The starting design was a 68-residue minibinder with three helices, set against hemerythrin, an iron-based oxygen carrier, from Protostomia. All structures and outcomes described here were computed, not measured.

Target sequence: MGFPIPDPYCWDTSFRTFYTIIDDEHKTLFNGIFLLTKKDDTDGLNELRRCTGKHFLNEENLMLASQYAGYDEHKAAHTEFIRRLDSWDGDLTYAKKWLVDHIKTIDFKYRGKI

Starting binder sequence: QSLEEQLEAVSLEMELILAGFDPENEDKHGADPEAKARLKKEDPALYAKFQRLLRRFRRLFRRWEAQQ

The predicted pose of the binder on its target:
């Protein structure tokens, strides 16, 4: 059960939310995780954490501005991913699967609502 | 212009309206959790345009879904 993980790990059009700024932020997260698969170092992890935090804040602000009913569930998923990045154990398989599943299950629910 | 391009253009226009966005100075602008309420109060005509764009996005998205 689950969605195909792209190989090479890269955003493609199956991940479109059609929110242009959000899709651009998603491309950055795919690239950040991809770079960690090539070299799992502190600089790469810190950059991924920074981009992820900025993206999650932007997404959450749009949800709050729209009074999106799914905000609490969505925020909870974001909080857990941040926790895993802040306690990073090198599980790149988790990170790759998380981003794919999150976009295609949770993000896709807000299309047309935010 | 393809359906996907129309969706992306509409969403970008909506995002820029809501964010008050200046690409060269992101620190002074950006979406916040009260952005729609502030827009409705301060610029009702632009808020009405935003709502028309949202309805258009929803229609385009349903058309796109039906083609999948």
């Amino acid at each position: 059960m689950g969605f195909p993980i792209p190989d090479p790990y890269c955003w493609d059009t199956s991940f479109r939310t059609f929110y242009t700024i959000i899709d651009d932020e998603h491309k950055t997260l795919f690239n950040g995780i991809f770079l960690l698969t090539k070299k799992d170092d502190t600089d790469g992890l810190n950059e991924l954490r920074r981009c992820t935090g900025k993206h999650f804040l932007n997404e959450e602000n749009l949800m709050l501005a729209s009074q999106y009913a799914g905000y609490d569930e969505h925020k909870a998923a974001h909080t857990e991913f941040i926790r895993r990045l802040d306690s990073w154990d090198g599980d790149l398989t988790y990170a790759k699967k998380w981003l794919v599943d999150h976009i295609k299950t949770i993000d896709f629910k807000y299309r047309g609502k935010i | 212009q393809s359906l996907e391009e129309q969706l992306e253009a509409v969403s970008l226009e909506m995002e820029l309206i809501l964010a008050g966005f200046d690409p060269e100075n992101e620190d002074k602008h950006g979406a916040d959790p009260e952005a729609k309420a502030r827009l409705k109060k301060e610029d009702p005509a632009l808020y009405a345009k935003f709502q028309r764009l949202l309805r258009r996005f929803r229609r385009l998205f349903r058309r796109w879904e039906a083609q999948q």

Binder helix 1 lay along the target's R16 to I21 stretch, with E8, S11 and E15 supplying hydrogen bonds. Helix 3 brought F57, F61 and W64 against target F18 and also reached target R111 and G112. At a second patch, the binder's loop and helix 2 rested on the target helix running through N61 to S66.

The first mutant, F57Y, was predicted to bind more weakly than the start. In helix 3, the tyrosine kept the phenylalanine's packing against target F18, Y19 and G112 and added a hydrogen bond to the F18 backbone. However, binder E8 and F61 both lost contact with F18, so accommodating the hydroxyl may have disturbed its neighbours.

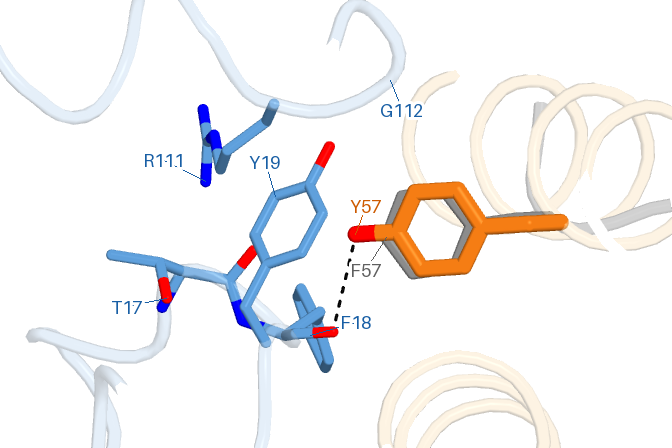
F57Y is shown with the old side chain gray, the new one orange and target residues, including F18, Y19 and G112, blue. Each close-up shows one of several predicted models, with close polar atoms joined by dashes; some don't hold up in repeat predictions, and the text doesn't count them.

E4Q/E26D was expected to hurt binding. Glutamine in helix 1 lay against target R16 and F18 as the glutamate had, and loop position 26 had no lasting target contact either way. Removing a negative charge near R16 is a plausible cost, though the two mutations were not separated.

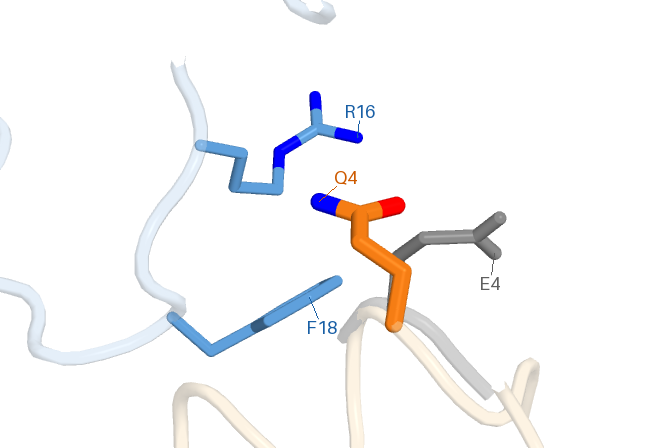
E4Q is shown beside target R16 and F18.

With F61A, predicted affinity was far lower. The helix 3 phenylalanine had rested against target F18 and R111, and alanine held neither. Binder E8 also lost its hydrogen bond to target T20, and a new salt bridge from binder E65 to R111 apparently could not replace the ring.

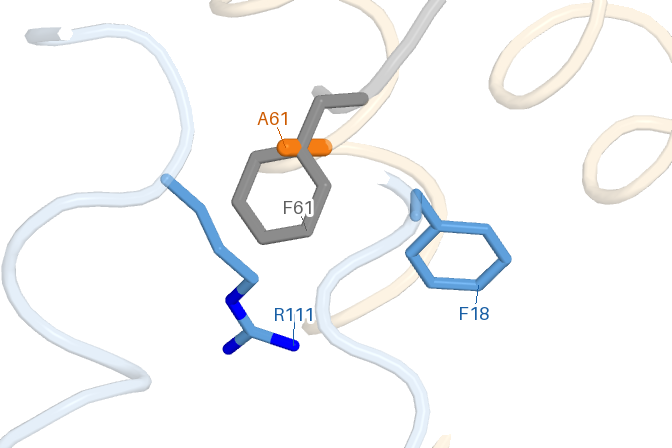
F61A is shown with target F18 and R111.

E8L/E26Q was predicted to impair binding. Leucine in helix 1 still touched target F18 and removed a negative charge near target D23, but it gave up the salt bridge to R16 and the backbone hydrogen bond to T20. Those losses may have mattered, even though binder E4 took over the salt bridge. Position 26 again had no stable partner.

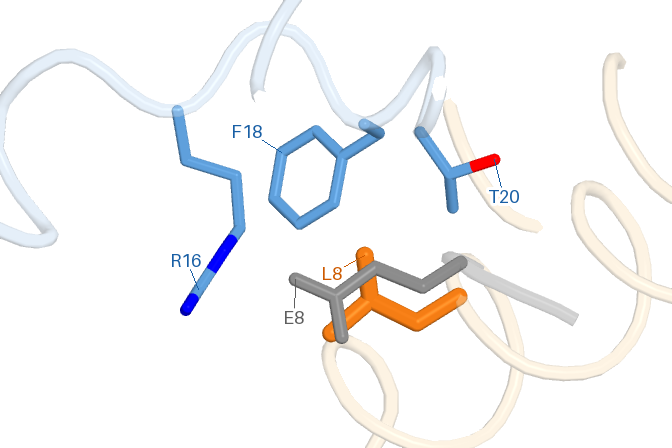
E8L is shown among target R16, F18 and T20.

Predicted affinity was lower for E4R/E15T, both in helix 1. The arginine put a positive charge beside target R16. Threonine only grazed target I21, whereas E15 had packed against Y19 and I21 and hydrogen bonded to the I21 backbone. Either change could have been responsible.

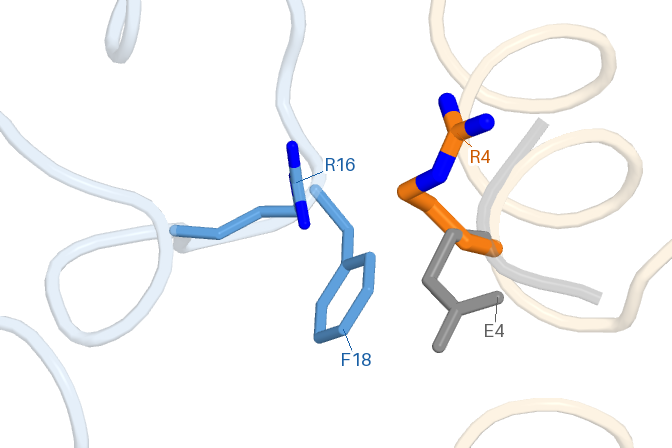
E4R is shown next to target R16 and F18.

P33G, in the binder's loop, was predicted to destabilize the complex. Proline had sat against target N61 and L64, with a backbone hydrogen bond to A65, while glycine merely brushed N61. The ring probably supplied both a nonpolar surface and some stiffness.

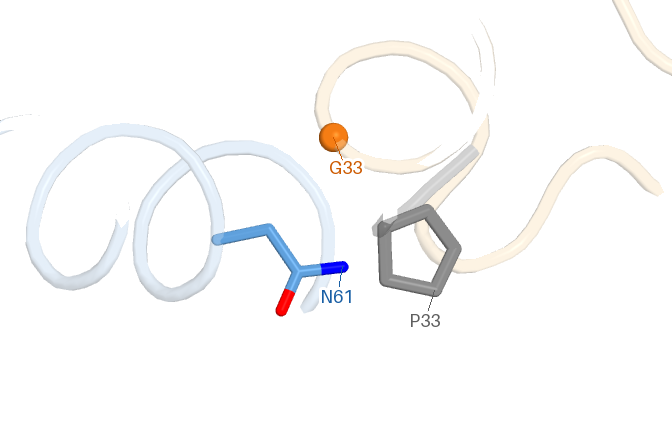
P33G is shown near target N61, with the old binder laid onto the new pose.

F61E was expected to hurt binding badly. The glutamate lost target F18 and hardly reached R111, despite their opposite charges; binder E65 made that salt bridge instead. This suggests that the site needs nonpolar bulk more than a complementary charge.

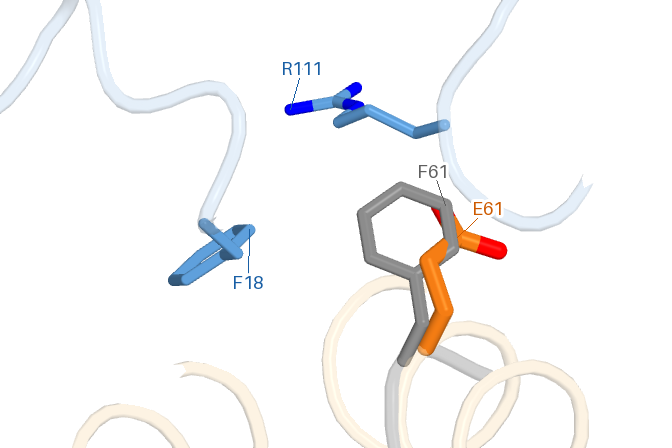
F61E is shown beside target F18 and R111.

The F61P mutant was predicted to bind far more weakly. No reliable placement on the target emerged, so its contacts could not be read. Proline removes the aromatic ring and may also distort helix 3.

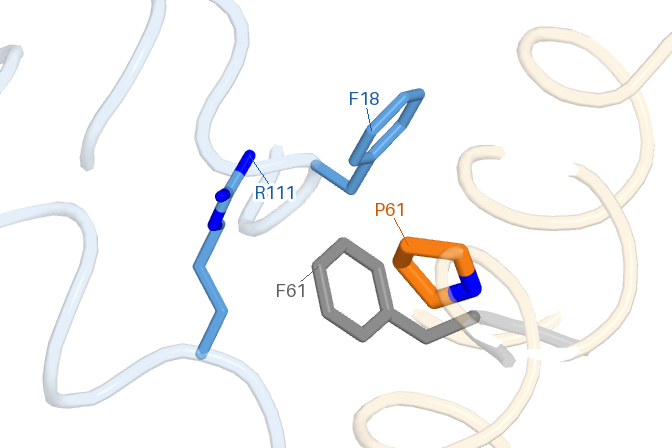
F61P is shown with target F18 and R111, the mutant laid onto the earlier design's pose.

A35V, in helix 2, was predicted to improve binding and became the best design so far. Its own contacts did not explain this, since alanine had grazed target A65 and valine had no consistent partner. The effect may have been indirect: binder D27 gained a salt bridge to target K54 and a backbone hydrogen bond to N58, although helix 1 lost some packing.

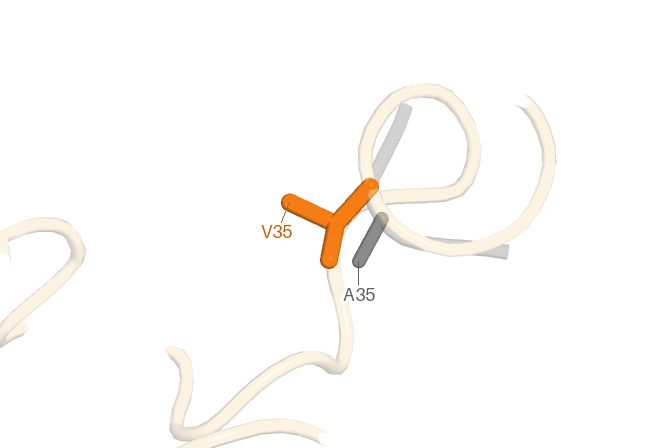
A35V is shown with the old binder laid onto the new pose and no target residue near enough to draw.

Adding K36H gave higher predicted affinity, and it was carried forward with A35V. In this background the helix 2 lysine only skimmed target A65, whereas histidine packed against it. Binder D32 and P33 also settled onto target N61 and L64, respectively. A compact ring may suit this helical surface better than a long, flexible chain.

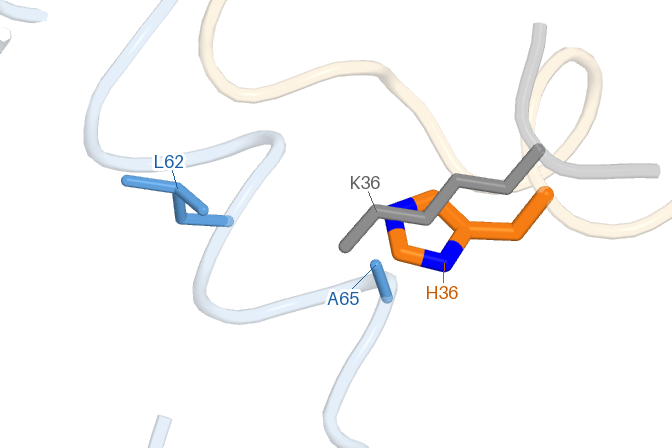
K36H is shown with target L62 and A65.

On the A35V/K36H design, S11D was predicted to impair binding. The helix 1 aspartate kept serine's contact with target Y19 and its bond to the T20 backbone, and even added another hydrogen bond to T20. The contacts do not account for the result, though partly burying a charge could be costly.

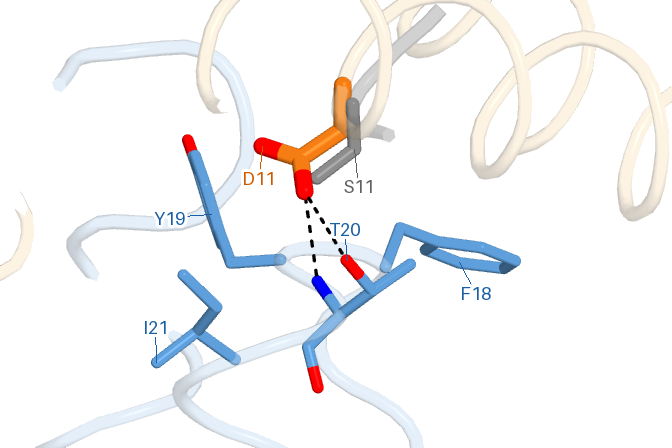
S11D is shown against target F18, Y19, T20 and I21.

R58L was predicted to destabilize the complex severely. Leucine in helix 3 stayed against target G112 but could not make arginine's hydrogen bond to the K113 backbone, and binder D32 left target N61. In this pose, a polar link to the target's tail may have been important.

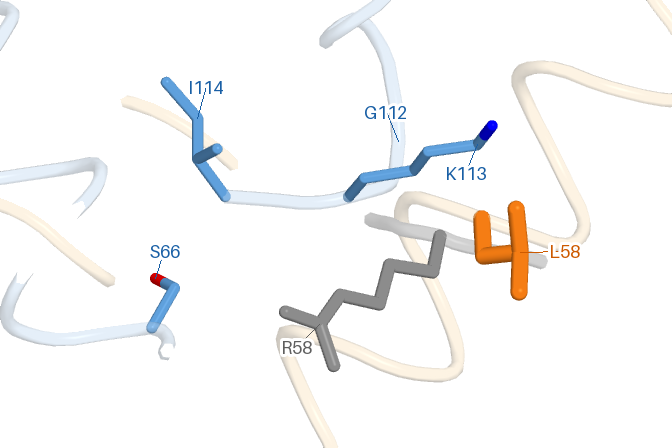
R58L is shown near target S66, G112, K113 and I114.

Predicted affinity was much lower with F61L. Leucine preserved contact with target F18 and R111 but lost G112, and binder R58 lost its bond to target K113. Taken with the other substitutions here, this suggests that the broad, flat ring mattered beyond simple hydrophobicity.

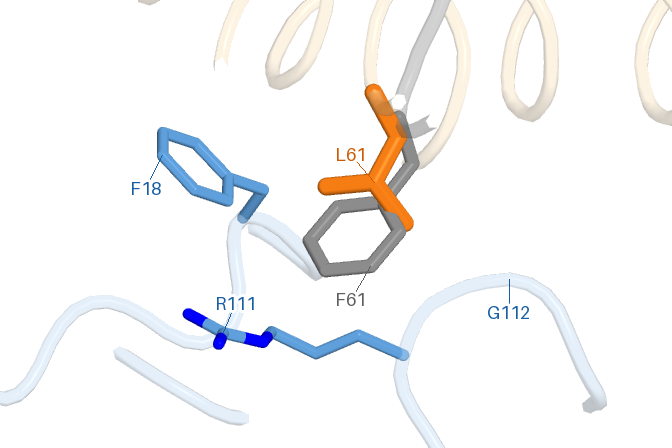
F61L is shown with target F18, R111 and G112.

L7V was expected to hurt binding. Both side chains reached target F18 from helix 1, so the contacts give no clear reason. Valine is shorter and less comfortable in a helix, which may have loosened the fit.

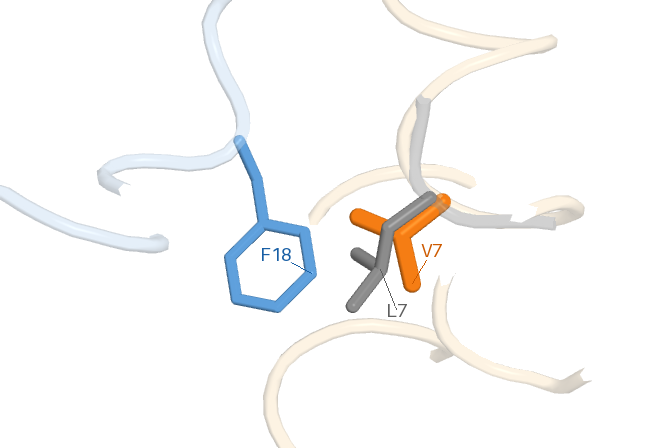
L7V is shown beside target F18.

S11G/L54K was predicted to bind more tightly, and both mutations joined the best design so far. Glycine gave up serine's hydrogen bond to target T20 and only brushed F18 and Y19. In helix 3, where leucine had scarcely reached target I114, lysine packed against I114 and S66 and hydrogen bonded to the S66 backbone. The pose shifted, bringing binder L12 back onto target T20 and I21, and E15 onto Y19. Glycine may have let helix 1 settle closer while lysine added an anchor, but neither was tested alone.

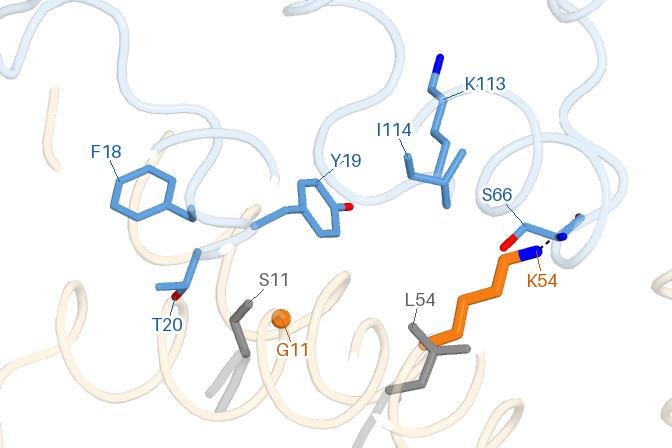
S11G and L54K are shown with target F18, Y19, T20, S66, K113 and I114.

Against that design, F50L/R58L left predicted affinity about the same. Position 50 in helix 3 lost its packing against target L62 and A65, while L58 met G112 and binder M14 and E15 gained contacts. R58 had only grazed the target in the shifted pose, which may explain why leucine was now tolerated, although the two mutations could also have offset each other.

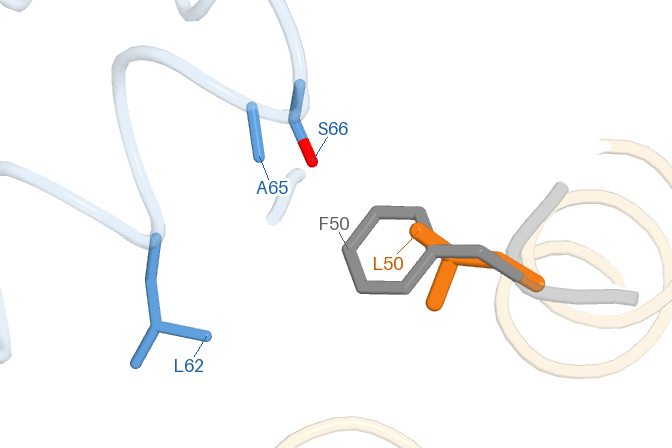
F50L is shown near target L62, A65 and S66.

R58K was predicted to impair binding greatly. Arginine had lightly touched target G112 and K113, and lysine lightly touched G112, a difference too small to explain the result. Farther away, binder L18, A31 and V35 lost contacts with target N61, E60 and L64, hinting at a looser second patch.

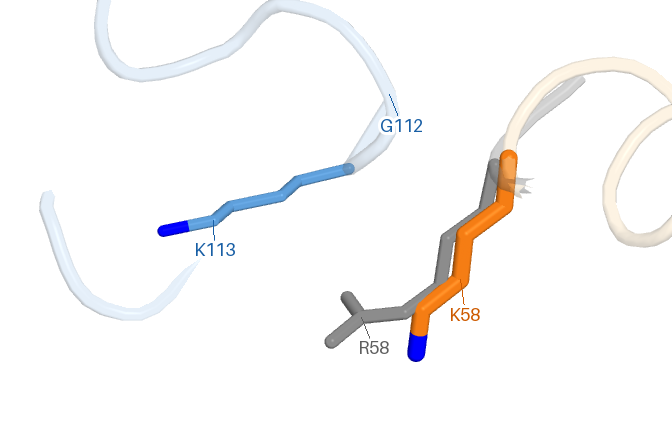
R58K is shown beside target G112 and K113.

With E15D, the binder was predicted to bind far more weakly. Glutamate had packed against target Y19 and I21 and hydrogen bonded to the backbone of T20, I21 and I22. These residues begin a helix, where exposed amide groups welcome a carboxylate. Aspartate, one carbon shorter, apparently could not reach them: it kept only the I21 packing, and the pose shifted.

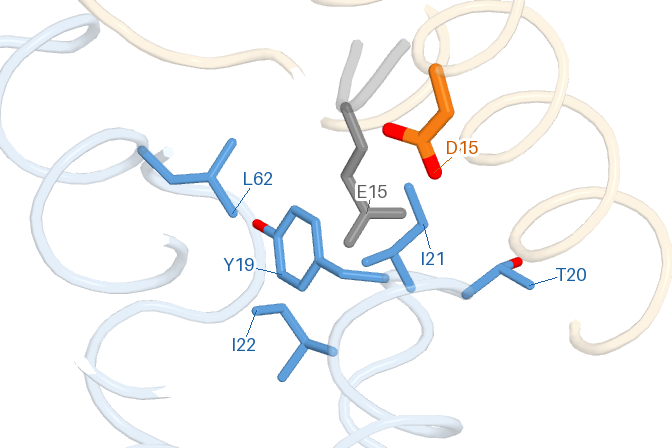
E15D is shown with target Y19, T20, I21, I22 and L62.

E8S made little difference to predicted binding and was not kept. Serine lost the contact with target F18 but retained the backbone hydrogen bond to T20, while binder E4 gained a salt bridge to target R16. Since E8L/E26Q had lost the T20 bond, that bond may matter more than the glutamate itself.

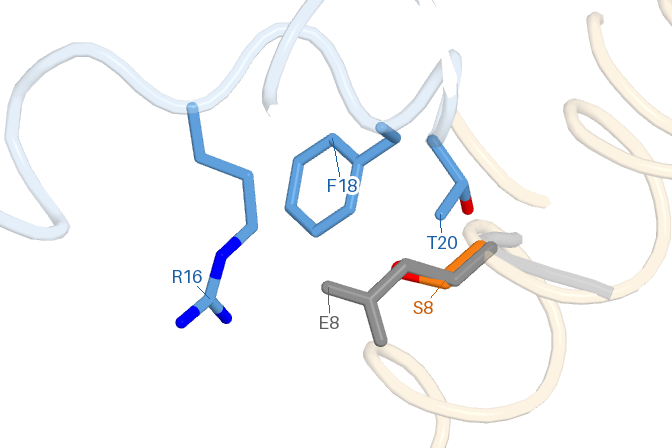
E8S is shown among target R16, F18 and T20.

The best design overall was S11G/A35V/K36H/L54K, with a confidently modelled interface and far higher predicted affinity than the start.

Final binder sequence: QSLEEQLEAVGLEMELILAGFDPENEDKHGADPEVHARLKKEDPALYAKFQRLKRRFRRLFRRWEAQQ

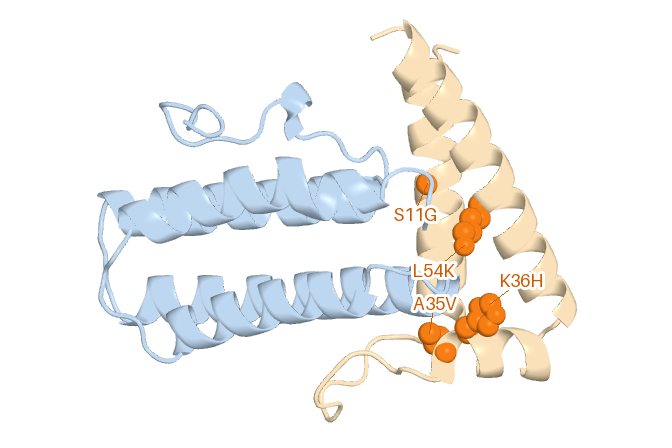
The whole final complex is shown with the target pale blue, the binder pale orange and the side chains that differ from the start as orange spheres.

The predictions favor a binder that surrounds target F18 with nonpolar side chains, here L7, F57, F61 and W64, and reaches the target's T20 to I22 backbone with a glutamate at 15. Phenylalanine at 61 and that full-length glutamate were the clearest requirements. Along the target's N61 to S66 helix, they favor proline at binder position 33, valine at 35 and histidine at 36. Glycine at 11 and lysine at 54 are supported as a pair. Arginine is the safest choice at 58, although its role seemed to depend on context, while position 8 tolerated serine. The predictions argue against shortening binder residues 7 or 15, adding a hydroxyl at 57, placing aspartate at 11 and, less certainly, giving up the negative charge at 4 near target R16.